The target is a DinB-like domain-containing protein from Acidobacteriota.

Target sequence: MADLLEALVQIKALAETPPRVAELLRLAPPDAWRRRPDQGVWTPVEVLAHLADAELFFGTRTRLVLTSERPFLQPFQGAVLAELAGYNSWPPAVAFERFRSRRVETLELLSSCSAAGLARVGVHPVRGETSVADLVALALAHDTDHVGQMRERLGIAVALDRGEAEAVWRR

Starting nanobody, numbered sequentially along the chain: EVQLVESGGGLVQTGGSLRLSCTASGSIFTNIELGWYRQVPGTQYELVAGITTSGSTNYEDSVKGRFTISRDNAKNTLYLQMNSLKPEDTGMYYCAGVDVTYLDLSWGQGTQVTVSS

A model of the two together, with the target as the first chain:
Amino acid sequence: MADLLEALVQIKALAETPPRVAELLRLAPPDAWRRRPDQGVWTPVEVLAHLADAELFFGTRTRLVLTSERPFLQPFQGAVLAELAGYNSWPPAVAFERFRSRRVETLELLSSCSAAGLARVGVHPVRGETSVADLVALALAHDTDHVGQMRERLGIAVALDRGEAEAVWRR
Amino acid sequence: EVQLVESGGGLVQTGGSLRLSCTASGSIFTNIELGWYRQVPGTQYELVAGITTSGSTNYEDSVKGRFTISRDNAKNTLYLQMNSLKPEDTGMYYCAGVDVTYLDLSWGQGTQVTVSS
Repeated sequence: MADLLEALVQIKALAETPPRVAELLRLAPPDAWRRRPDQGVWTPVEVLAHLADAELFFGTRTRLVLTSERPFLQPFQGAVLAELAGYNSWPPAVAFERFRSRRVETLELLSSCSAAGLARVGVHPVRGETSVADLVALALAHDTDHVGQMRERLGIAVALDRGEAEAVWRR
Repeated sequence: EVQLVESGGGLVQTGGSLRLSCTASGSIFTNIELGWYRQVPGTQYELVAGITTSGSTNYEDSVKGRFTISRDNAKNTLYLQMNSLKPEDTGMYYCAGVDVTYLDLSWGQGTQVTVSS
């Protein structure tokens, strides 16, 4: 459970993920985005496409919690969807724009939430009662994990140009 | 894809104990959030207990203080210690897991727990 202040900080942090992904898109050529590191391991573009589709589910779960009493937070099968939708065939710029635009919609929804709204709960398949604030924290952890995976699989050095990184983070 | 196999169910008298196990394969166990569901006859499936990748736990109110969920990452195994069992705990118990990377949900086939008077 996160208090109101922590939830607001985390919502602001969610807004920082798209600029970080945009930097990776700028730093790496398209062919690096489709290079499969090992059998059964997602390529960078598959990770990005997954972020885009996971954002659709995050936005849907949030809407359900805000509008229904204790809704079940329906899971989705991300690995099955990745194969079905052919994630590795997506142009990286298209995958990014889908993620970015969906994140904007989610952030607009969250900006309208009261403290009471952020405290409303749904029922997560294995976590049980899960508030909107908890969903924000989970999304942020999910973002952080996948940005790291993309950076590593693209072969981008961990140390970013400080000036560029600061400009992105200040937005 | 993760595969989940439960064991340890059975018949026990009121007040008794059982320990359920769920062994996971086919995925990195430390990336899986795990839980136990049950279906008591005539009711909906309910989450009995859950445990996150970091070890944080949650319990349904009627089992708090009687049931303990735990995980052993070295053995890729989830446990449910069930003490002070009551007839209303009778049901089919399922292991469920959500991979935090892919967000997939997987289910085991279930193990029967029967608590007699």

All structures and mutation effects described here are computed predictions, not measurements.

## Mutant 1

The nanobody mutations Asn58Glu/Tyr102Ile make predicted binding much weaker. In the parent, CDR2 Asn58 hydrogen-bonds to the backbone of target Val126 and Arg127, while CDR3 Tyr102 rests against target Trp42 and forms a main-chain hydrogen bond with Gly78. Glutamate lacks asparagine's amide donor, which may matter, but the mutant cannot be placed reliably on the target, so its contacts are unknown.

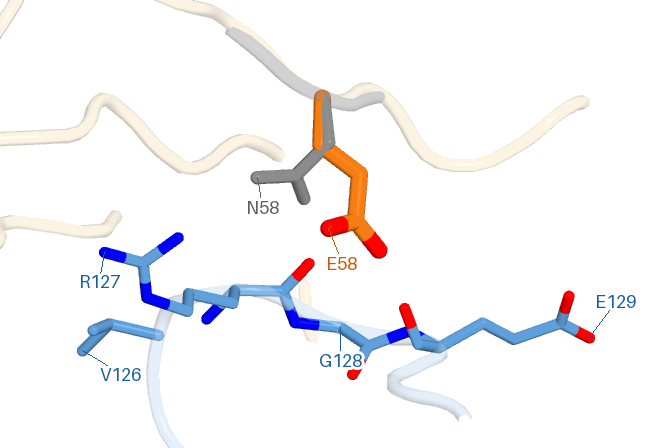
Asn58Glu overlaid on the parent's pose near target Val126 to Glu129, with the old side chain gray, the new one orange and target residues blue. Only one of the repeated predictions is pictured each time, with dashes for its possible hydrogen bonds; the discussion ignores those that don't recur across predictions.

## Mutant 2

With Gly35His/Asp104Gly, the modelled interaction gets much weaker. CDR1 Gly35 only grazes target Val126, whereas CDR3 Asp104 lies against target Gln77 and hydrogen-bonds to the backbone of Gly78 and Ala79. The new binding mode is uncertain; histidine may crowd the interface, and glycine has no side chain to accept those bonds.

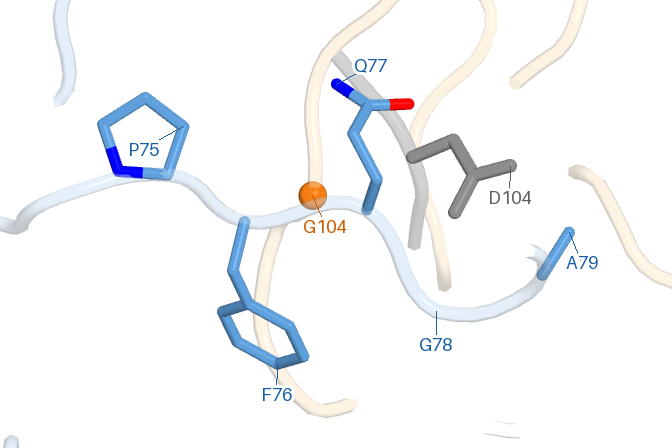
Asp104Gly beside target Pro75 to Ala79.

## Mutant 3

Thr52Val/Val98Ala greatly weakens predicted binding. The parent's Thr52 (CDR2) and Val98 (CDR3) touch target Arg127 and Val126, respectively. Losing a hydroxyl or trimming a hydrophobic contact could loosen the hold on this loop, though the mutant gives no dependable complex to check.

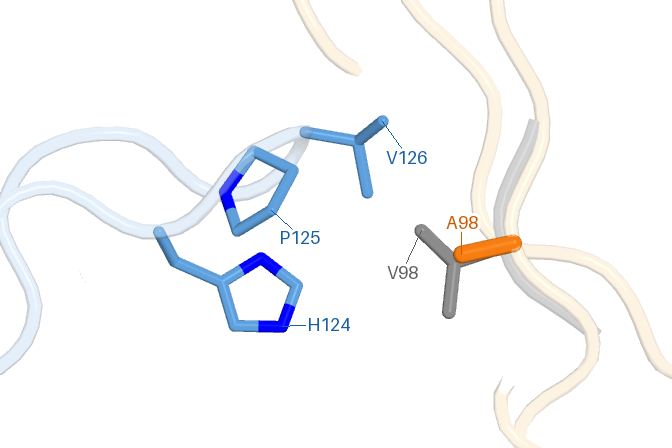
Val98Ala overlaid on the parent's pose, with target His124, Pro125 and Val126.

## Mutant 4

For Glu33Leu/Tyr102Trp, predicted binding is far weaker. CDR1 Glu33 forms a salt bridge with target Arg127 that leucine cannot make, and tryptophan puts a larger ring at the position facing target Trp42. With the mutant's placement unresolved, either change could be responsible.

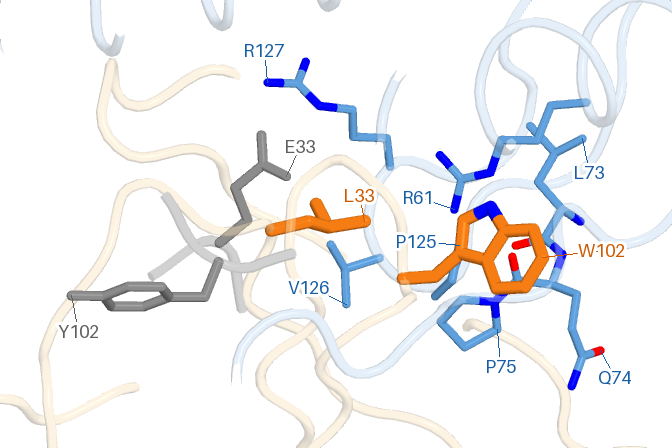
Glu33Leu/Tyr102Trp overlaid on the parent's pose, with target residues including Pro75, Val126 and Arg127.

## Mutant 5

Leu103Ser/Asp104Tyr leaves the modelled interaction much weaker. CDR3 Leu103 nestles against target His50, Phe76 and His142, and small, polar serine probably covers these rings poorly. Tyrosine also removes the neighboring carboxylate. No reliable structure emerges to distinguish these effects.

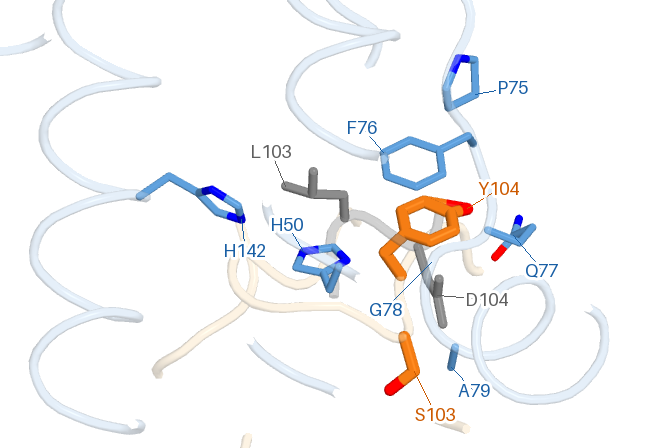
Leu103Ser/Asp104Tyr overlaid on the parent's pose, with target His50, Pro75 to Ala79 and His142.

## Mutant 6

Gly35Thr/Val100Ile sharply reduces predicted binding. The parent's Gly35 and CDR3 Val100 merely brush target Val126 and His142, respectively, so existing contacts explain little. Added bulk might disturb the nanobody's loops, but the mutant's position is uncertain.

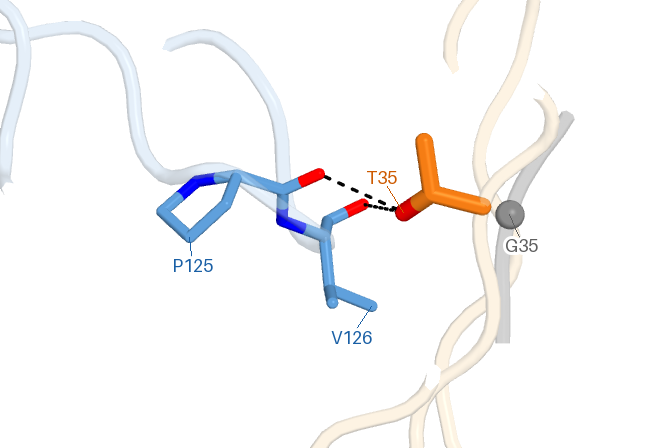
Gly35Thr near target Pro125 and Val126.

## Mutant 7

When Leu34Met/Leu103Phe is introduced, the modelled interaction gets far weaker, with no trustworthy binding mode. CDR1 Leu34 has only marginal contact with target Val126. Phenylalanine may fit less well than leucine among target His50, Phe76 and His142, although an effect of methionine on the nanobody's fold is also possible.

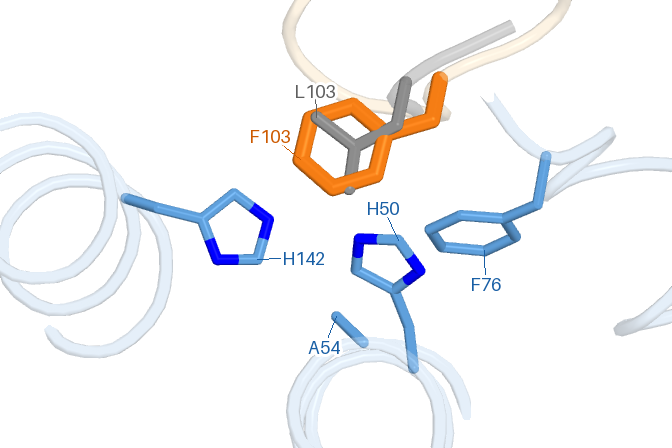
Leu103Phe with target His50, Ala54, Phe76 and His142.

## Mutant 8

Gly35Thr/Asn58Tyr gives much weaker predicted binding. Threonine again adds bulk near target Val126, and tyrosine replaces the compact amide that bonds to the target backbone. The complex is too uncertain to show which matters more.

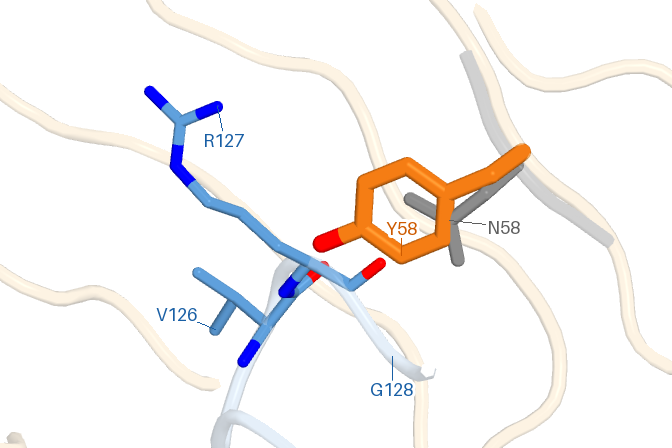
Asn58Tyr overlaid on the parent's pose, with target Val126, Arg127 and Gly128.

## Mutant 9

With Tyr102Lys/Asp104Thr, predicted binding is weaker. The mutant gives up the ring beside target Trp42 and the carboxylate beside target Gly78 and Ala79. Threonine may be a poorer partner for that backbone, but no well-defined complex supports this inference.

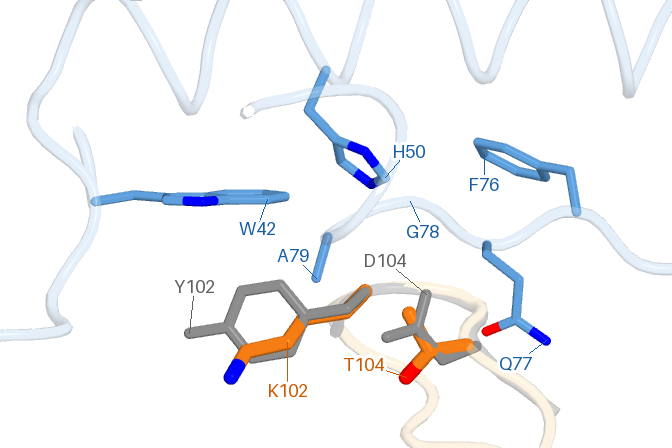
Tyr102Lys/Asp104Thr overlaid on the parent's pose, with target Trp42, His50 and Phe76 to Ala79.

## Mutant 10

Val98Leu/Asp104Leu weakens the modelled interaction greatly. Leucine enlarges the side chain facing target Val126 and, at nanobody position 104, cannot reproduce aspartate's hydrogen bonds. The new contacts cannot be determined.

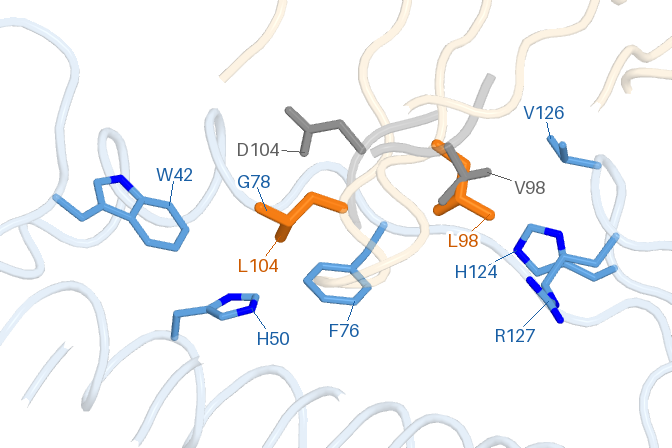
Val98Leu/Asp104Leu with target residues including Phe76, Gly78, His124 and Val126.

## Mutant 11

For Leu103Phe/Leu105Ser, predicted binding falls steeply. The parent's CDR3 Leu105 contacts target Pro75 and Pro125, and its backbone hydrogen-bonds to target Gln77. Serine probably covers the prolines poorly, and phenylalanine may again misfit, though the mutant's placement remains unclear.

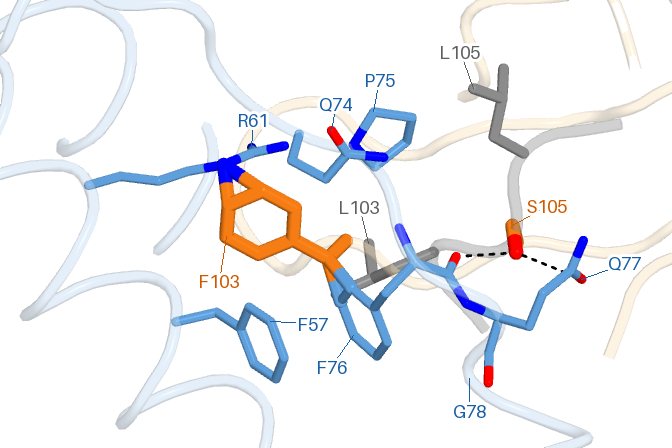
Leu103Phe/Leu105Ser with target Phe57, Arg61 and Gln74 to Gly78.

## Mutant 12

Thr101Arg makes predicted binding much stronger. CDR3 Thr101 hydrogen-bonds through its backbone to target His50 and His146. Arginine keeps these bonds, adds a backbone bond to target His142, reaches Gln149 and forms a salt bridge with Asp145. Its length and charge apparently suit this helix, despite the like charge of nearby target Arg153. This mutant becomes the parent.

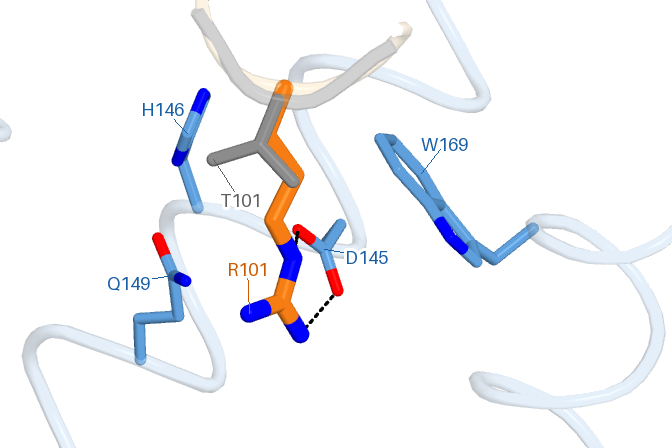
Thr101Arg with target Asp145, His146, Gln149 and Trp169.

## Mutant 13

With Asn58Asp/Val98Leu, the modelled interaction gets much weaker. Leu98 retains the contact with target Val126, but Asp58 bonds to the backbone of target Glu129 instead of Val126 and Arg127. Losing the original bonds would fit the results with glutamate and tyrosine here, although leucine may also contribute. The parent is unchanged.

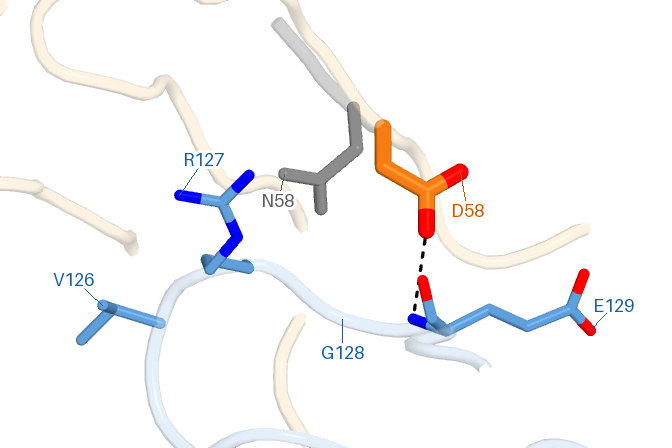
Asn58Asp beside target Val126 to Glu129.

## Mutant 14

Glu33Asp/Tyr102Arg strengthens predicted binding. The shorter Asp33 preserves the salt bridge with target Arg127. Arg102 keeps the contacts with target Trp42 and Gly78 and adds a hydrogen bond to the backbone of target Gly40. Elsewhere, nanobody Val98 gains contact with target His124, while nanobody Leu103 loses target His142. Neither mutation can be credited alone, and both are carried forward.

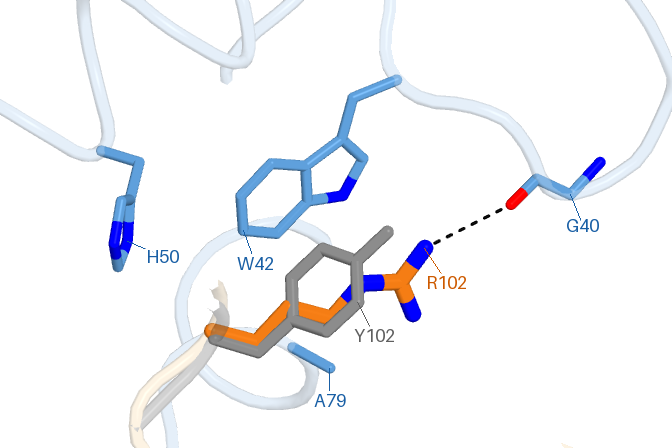
Tyr102Arg with target Gly40, Trp42, His50 and Ala79.

## Mutant 15

Val98Tyr/Arg102Tyr leaves predicted binding essentially unchanged. Tyr98 touches target His124 and Val126 but loses valine's contact with Pro125, a target residue that nanobody Leu105 now regains. Tyr102 keeps target Trp42 and Gly78 and drops the bond to Gly40. That bond may be dispensable, unless the mutations offset each other. The parent is retained.

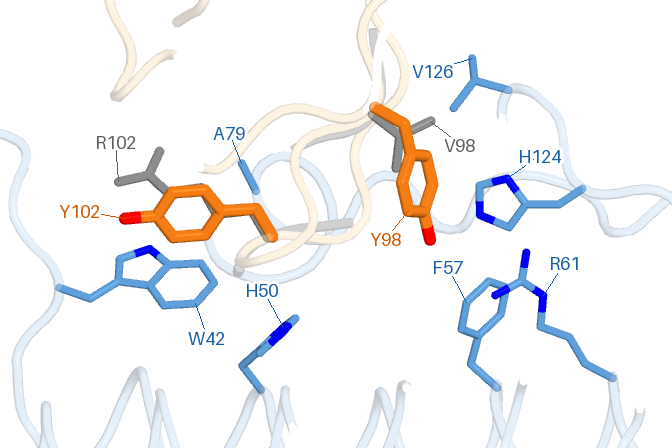
Val98Tyr/Arg102Tyr with target residues including Trp42, His50, His124 and Val126.

## Mutant 16

With Arg102Thr/Leu105Phe, the modelled interaction gets stronger. Thr102 gives up the bond to target Gly40 but maintains the contacts with Trp42 and Gly78. Phe105 spans target Pro75 and Pro125, where the parent's leucine reaches only Pro75, and keeps the backbone bond to target Gln77. Nanobody Asp104 also settles against target Ala79. An aromatic face against proline rings is a plausible source of the gain, but it is not tested alone. Both mutations are kept.

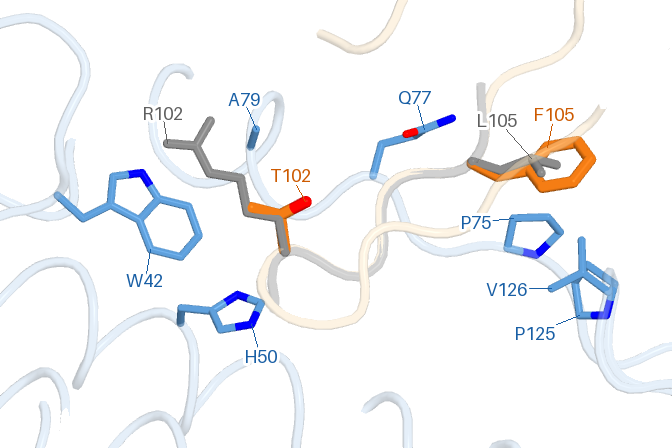
Arg102Thr/Leu105Phe with target residues including Trp42, Pro75, Gln77 and Pro125.

## Final design and target preferences

The best design is mutant 16, which carries Glu33Asp/Thr101Arg/Tyr102Thr/Leu105Phe relative to the start. Its interface is confidently modelled, and its predicted binding is much stronger than that of the starting nanobody.

Final sequence: EVQLVESGGGLVQTGGSLRLSCTASGSIFTNIDLGWYRQVPGTQYELVAGITTSGSTNYEDSVKGRFTISRDNAKNTLYLQMNSLKPEDTGMYYCAGVDVRTLDFSWGQGTQVTVSS

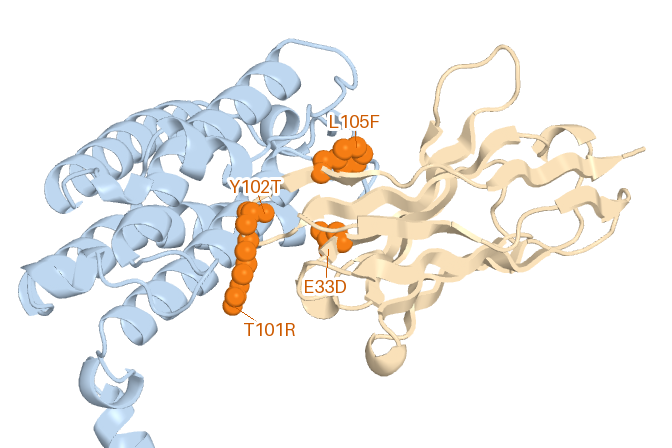
The final complex, with the target pale blue, the nanobody pale orange and side chains that differ from the start shown as orange spheres.

In CDR3, the predictions favor a long, positive side chain at position 101 to pair with target Asp145; arginine here is the only mutation whose benefit is isolated. They also favor leucine at 103 against target His50, Phe57 and Phe76, aspartate at 104 beside the backbone of target Gly78 and Ala79, and a large hydrophobic residue at 105 across target Pro75 and Pro125. Position 102 accommodates tyrosine, arginine or threonine, perhaps because its bond to target Gly78 uses the main chain.

Along the target loop from His124 to Arg127, the predictions favor an acidic residue at nanobody position 33 for the salt bridge, asparagine at 58 for backbone bonding, and valine or possibly tyrosine at 98. Nanobody Thr52 stays against target Arg127, while framework Tyr37 and Leu47, neither of them varied, contact target Pro125 and Val126, respectively.

Changes to avoid include enlarging nanobody Gly35, removing the charge at 33, replacing Asn58, Leu103 or Asp104, and placing a small polar residue at 105. Each weakens predicted binding only in the company of a second mutation, so these individual cautions remain inferences.